Mutating a nanobody against a DUF433 domain-containing protein

The starting design is a 118-residue nanobody that sits mainly against helices of its target, a DUF433 domain-containing protein from Acidobacteriota.

Target sequence: MAQRKPSIKTKRGNPSTHEMVREIYEGKVYEYYPLGEYVVAARGVCGGRPTPKYTRMDARWVIGYLKLGRTAEDLAAAHGVPVEAIHEVVKLQSAYDYEKSYV

Starting nanobody: QVQLQESGGGLVQPGGSLRLSCAASGSISSLEFIGWYRQVPGKERELVATIDNKGNPSFADSARGRFTISRGNAKNTVYLQMNNLKPEDTAVYYCWSWSPNWPSGDTWGQGTQVTVSS

Predicted complex (target, then binder):
């Protein structure tokens, strides 16, 4: 079956031209662009901002809670995700800040 | 587009008190948290206290029990009341606000010096 061509989205947490992955998760279609090993930009989830796969854990709030003094370990445990997923959100934020500095 | 302006810093003796103020202006209705960080030269900024848009405060361990934070909604001002001040509280205190924007929601004030010395 021919896949719909992915749209180009940058700087909003959506991947560029990489192909969208489609799965069935808990009986429903789950479509996403991989952003790392643990983090995705899923269609219809958090406005397309990064989230750990299979969660609605908005990257904006991940960063916010860390700034409020929550640890990555506590956040990961509270949401049932690997701590590496939290680290990836932070990494994605840093990569965006680096790009912004050079544009 | 939030602007933050701190005031109330200064020199105080150990055991004394200071009240810091942060006046917020601009697009302040979108703020989820507003509060205070502090920085000692050569160290990273550390959280001191925050207050959310529902009025719920949160404190770092170093501040708990000695500091209070409150919000004057009519003036869009946040206050940090610092009691029983110690020399280790000496730092530049930054008003800080956060909105849920990606990739960054931070806004920082210019800082106000607090010095606790005999």

With each chain numbered sequentially, the nanobody's F33, L47, T50 and W96 gather around target L68, while its D106 forms a salt bridge with target K67. CDR3 lays W98 and P100 over target R60 and W61, then reaches target Q93 with W102 and P103. All structures and binding changes here come from a computer model assessing predicted interfaces, not from measurement. Each variant is compared with the parent sequence, the best design so far.

1. Q: Binder F33 in CDR1 rests on target W61 and L68, and W96 in CDR3 on target K67 and L68. What do F33Y and W96T do together?
A: Predicted binding is weaker, and the model finds no reliable pose. The added hydroxyl or the lost indole ring may disturb packing around target L68.

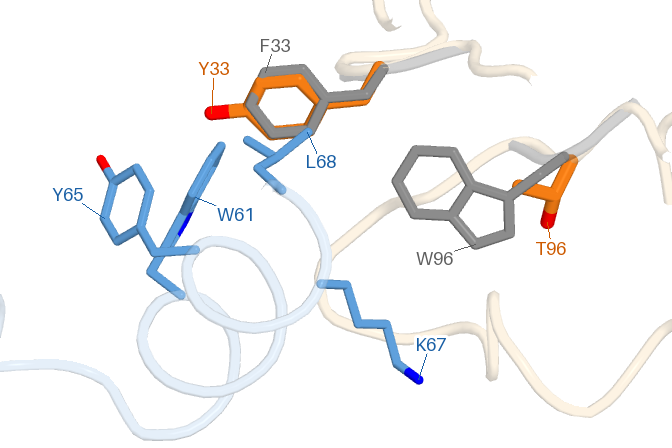
F33Y and W96T overlaid on the parent pose near target W61, Y65, K67 and L68, with old side chains gray, new ones orange and target residues blue. Throughout, dashed lines are the polar contacts of just the one model drawn; only those that persist from model to model count as bonds in the text.

2. Q: Binder N101 in CDR3 only grazes target R60. How does N101L fare?
A: The variant is predicted to bind more weakly, with no clear placement. So faint a contact explains little, though the loop may prefer a polar residue here.

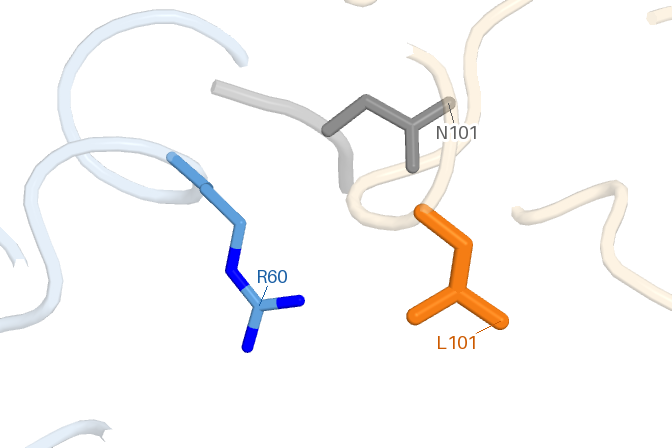
N101L overlaid on the parent pose beside target R60.

3. Q: In CDR3, N101 brushes target R60 and S104 brushes target Q93. What follows from N101E with S104P?
A: Predicted binding is reduced, and the pose is uncertain. Proline could constrain the loop unfavorably, but the two effects are not separated.

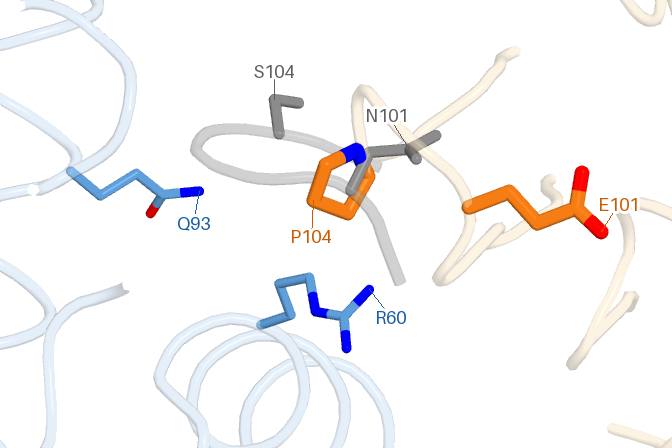
S104P and N101E on the parent pose, with target R60 and Q93.

4. Q: Binder F33 meets target W61 and L68, while D106 in CDR3 pairs with target K67. What about F33Y with D106L?
A: By the model, this variant is less likely to bind. No dependable pose emerges. Leucine cannot form the salt bridge, although the tyrosine could also be responsible.

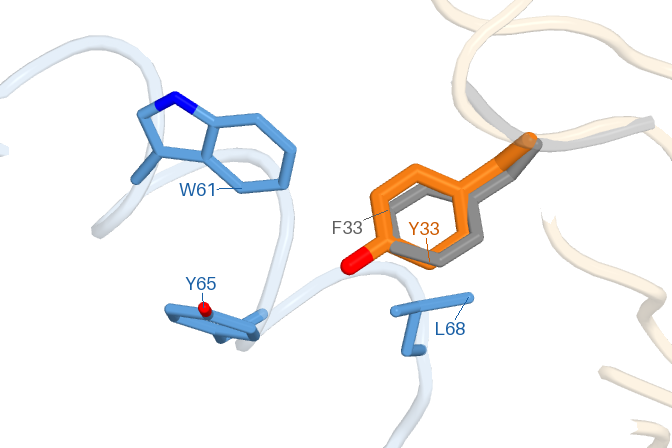
F33Y on the parent pose, with target W61, Y65 and L68.

5. Q: F33P and D106A replace the same ring on target W61 and L68 and the same partner of target K67. What happens?
A: Predicted binding is weaker, with no settled arrangement. Losing aromatic surface, losing the charge or stiffening CDR1 could each contribute.

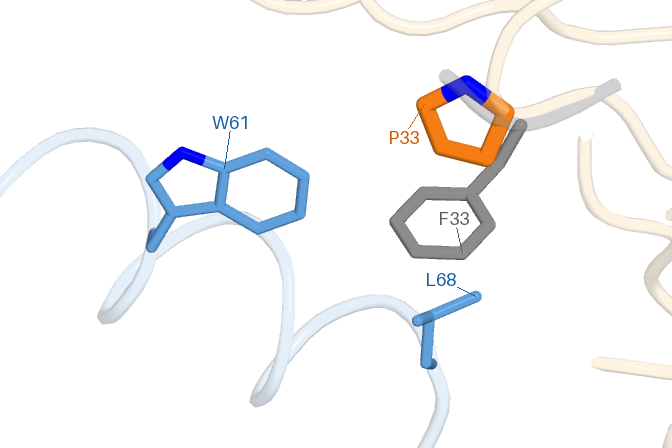
F33P on the parent pose, with target W61 and L68.

6. Q: Binder T50 in CDR2 lies against target L68. What does T50V do?
A: Predicted binding is essentially unchanged, so the parent sequence stays. Valine, similar in size and branching, still touches target L68, suggesting that threonine's hydroxyl matters little.

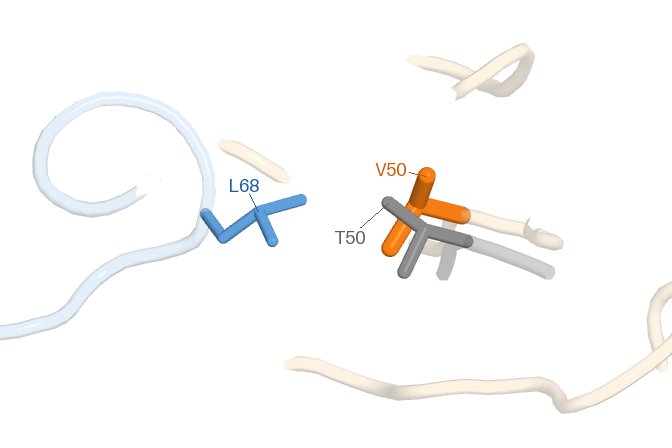
T50V beside target L68.

7. Q: Binder S58 in CDR2 has no steady target contact, and N101 skims target R60. What comes of S58R with N101E?
A: Predicted binding is much stronger, and both mutations enter the parent sequence. Binder R58 lightly touches target L68 and R70, while E101 still only skims target R60. Glutamate may complement that arginine's positive charge, but these slight contacts neither explain the gain nor show which mutation supplies it.

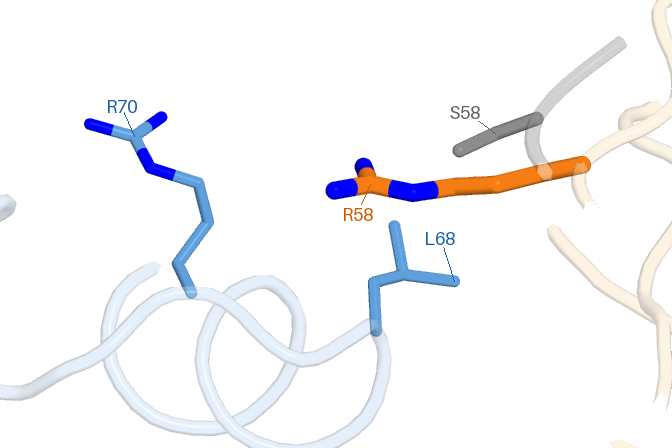
S58R near target L68 and R70.

8. Q: Binder E101 sits just within reach of target R60. How does E101L compare?
A: Predicted binding is greatly reduced, and the nanobody cannot be placed reliably. Leucine now fares worse than both asparagine and glutamate, which suggests a preference for polarity here.

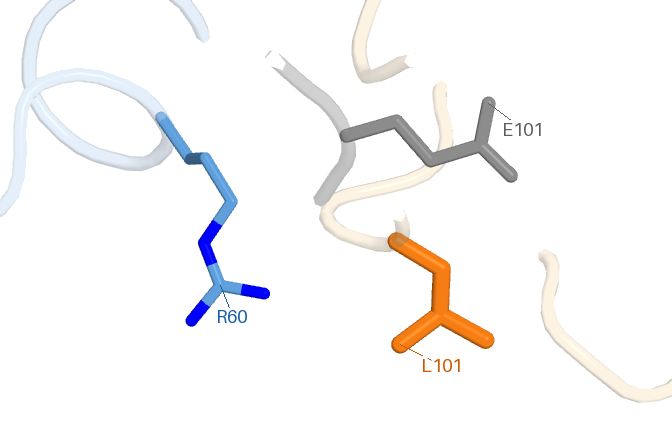
E101L on the parent pose beside target R60.

9. Q: In CDR3, W98 covers target R60, W61 and G64, and D106 pairs with target K67. What do W98F and D106Q bring?
A: The variant is predicted to bind far more weakly and has no convincing pose. The smaller ring may cover the helix less well, and neutral glutamine gives up the ion pair; either could matter.

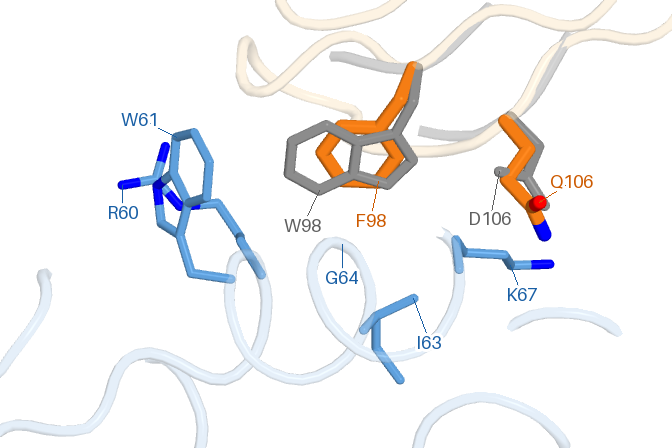
W98F and D106Q on the parent pose, with target R60, W61, I63, G64 and K67.

10. Q: Binder P100 in CDR3 nestles against target R60 and W61, with a backbone hydrogen bond to the arginine. What is the effect of P100E?
A: Predicted binding is much weaker, leaving the pose in doubt. Proline's ring probably shapes the loop in a way that a negative charge near target R60 cannot replace.

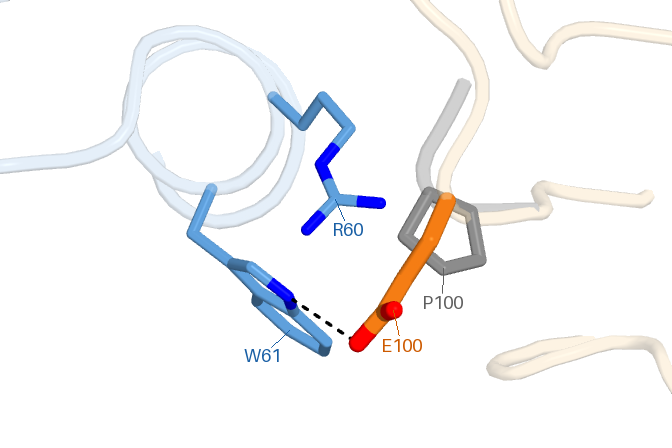
P100E with target R60 and W61.

11. Q: Binder F33 contacts target W61 and L68, and D106 bridges to target K67. How do F33I and D106T fare?
A: Predicted binding is reduced. The nanobody shifts, putting I33 on target G64 and L68 and leaving T106 just grazing target D97. Binder Y37 now hydrogen-bonds to target K67 without using its backbone, W98 reaches target I63, and R58 settles on target L68 as binder L47 and T50 leave it. These gains apparently do not repay the lost packing and salt bridge.

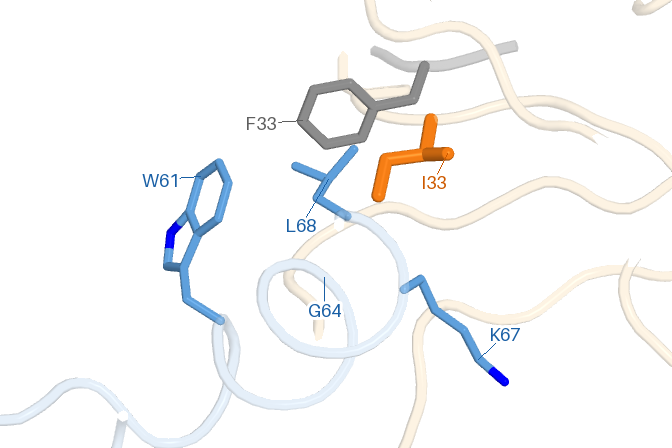
F33I with target W61, G64, K67 and L68.

12. Q: Binder W102 in CDR3 lies among target R49, P50, A59, R60, V89, L92 and Q93, while D106 pairs with target K67. What happens with W102D and D106S?
A: The model finds this variant far less likely to bind and settles on no pose. Aspartate seems poorly suited to a partly hydrophobic pocket, despite the arginines, though the missing salt bridge may also count.

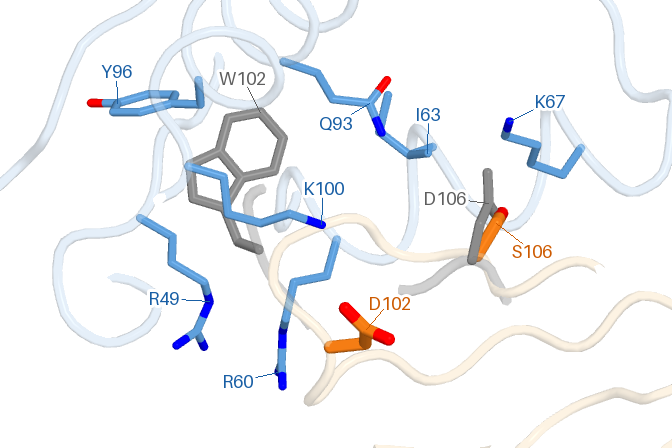
W102D and D106S on the parent pose, with target residues including R49, R60, K67 and Q93.

13. Q: Binder W98 spans target R60, W61 and G64, and W102 fills the pocket that includes target P50, A59 and L92. What about W98F with W102G?
A: Predicted binding is sharply reduced, with no trustworthy placement. Glycine would empty the pocket and loosen the loop, but its effect cannot be separated from that of W98F.

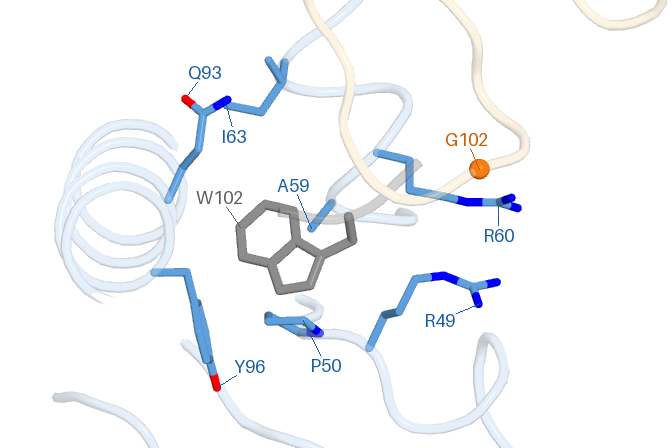
W102G on the parent pose, with target residues including R49, P50, A59, R60 and Q93.

14. Q: Binder P103 in CDR3 leans on target Y96 and makes a backbone hydrogen bond to target Q93. What does P103W do?
A: Predicted binding is far weaker, and the new contacts are uncertain. The bulky indole may disrupt how this part of the loop seats.

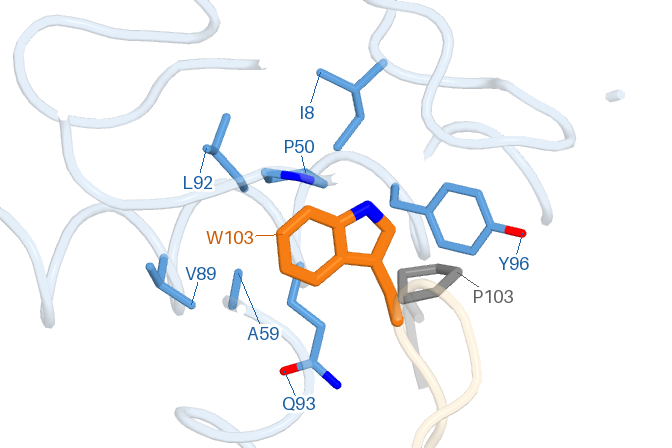
P103W with target residues including V89, L92, Q93 and Y96.

15. Q: P103N puts a small polar residue in place of that proline beside target Q93 and Y96. What is the result?
A: This variant is predicted to bind much more weakly, again without a clear pose. Bulk alone cannot explain both results, so proline's rigidity or its fit against target Y96 probably matters.

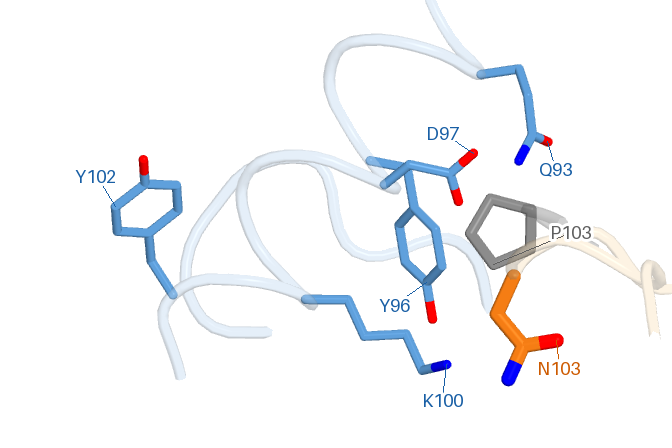
P103N with target Q93, Y96, D97, K100 and Y102.

16. Q: Binder T50 touches target L68. What follows from T50A?
A: Predicted binding is greatly improved, and T50A joins the parent sequence. Alanine hardly reaches target L68, but binder F33 gains contact with target G64 and Y65, and binder R58 now rests against target L68. Since valine makes little difference, removing bulk probably lets the neighbors seat more closely.

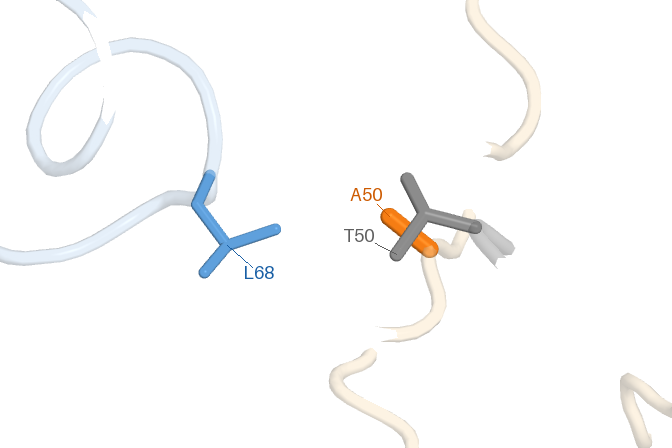
T50A beside target L68.

17. Q: Binder P103 still meets target Y96 and hydrogen-bonds to target Q93. How does P103F fare?
A: Predicted binding is weaker. Phenylalanine keeps both interactions and adds target K100, but binder W102 loses touch with target R49 and V89. Replacing proline seems to unsettle the neighboring tryptophan.

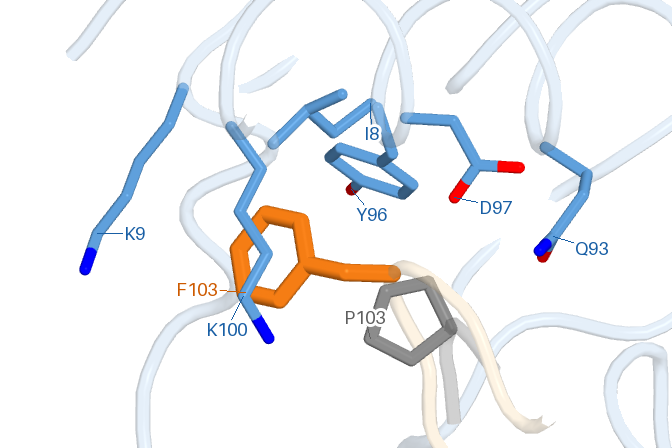
P103F with target residues including Q93, Y96, D97 and K100.

18. Q: Binder R58 lies against target L68 and hydrogen-bonds to its backbone. What does R58N change?
A: Predicted binding is about the same, and the parent sequence keeps arginine. Asparagine touches target L68 without the hydrogen bond, and framework L47 loses its contact there. Neither that bond nor the positive charge appears essential.

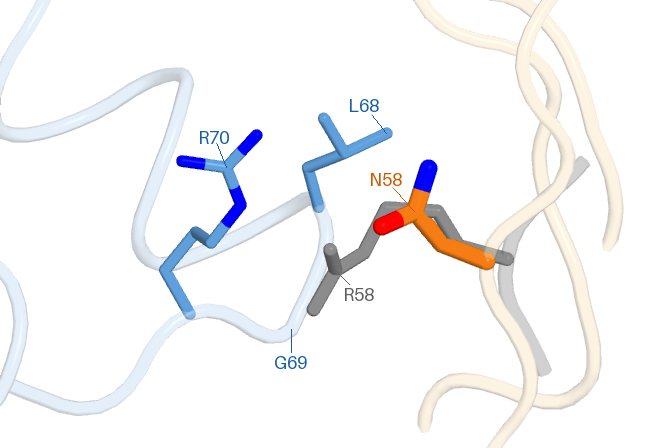
R58N with target L68, G69 and R70.

19. Q: Binder P100 contacts target R60 and W61, with a backbone hydrogen bond to the former. What happens with P100N?
A: The variant is much less likely to bind, by the model. Asparagine retains those interactions, while binder F33 loses target Y65. The contacts hardly explain so large a drop; as with P100E, lost loop rigidity is plausible.

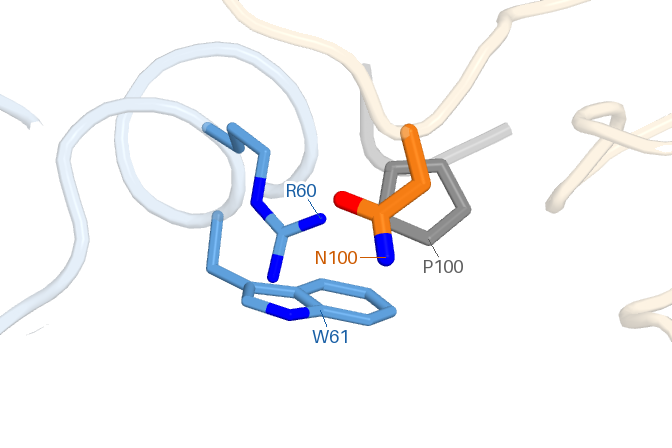
P100N with target R60 and W61.

The best design carries T50A, S58R and N101E. Its interface is modelled with confidence, and it is predicted to bind far more tightly than the start.

Final nanobody: QVQLQESGGGLVQPGGSLRLSCAASGSISSLEFIGWYRQVPGKERELVAAIDNKGNPRFADSARGRFTISRGNAKNTVYLQMNNLKPEDTAVYYCWSWSPEWPSGDTWGQGTQVTVSS

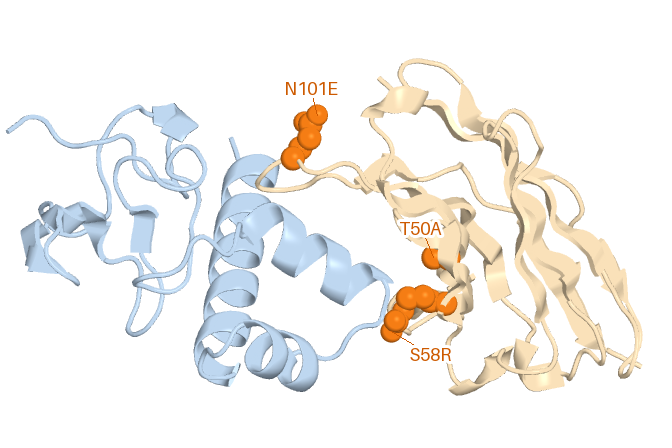
The final complex, with the target pale blue, the binder pale orange and side chains that differ from the start as orange spheres.

The predictions favor a CDR3 with W98 over target R60, W61 and G64, W102 in the pocket by target P50 and L92, and acidic D106 beside target K67. They also favor aromatic F33 and W96 against target L68. These five positions change only in paired mutations, so their individual importance is inferred.

Single mutations give firmer support for proline at binder positions 100 and 103, a polar residue at 101 and small alanine at 50, while position 58 accepts arginine or asparagine. The predictions argue against replacing either proline, putting leucine at 101 or keeping a branched side chain at 50, and more tentatively against shrinking the aromatic residues or removing the salt bridge.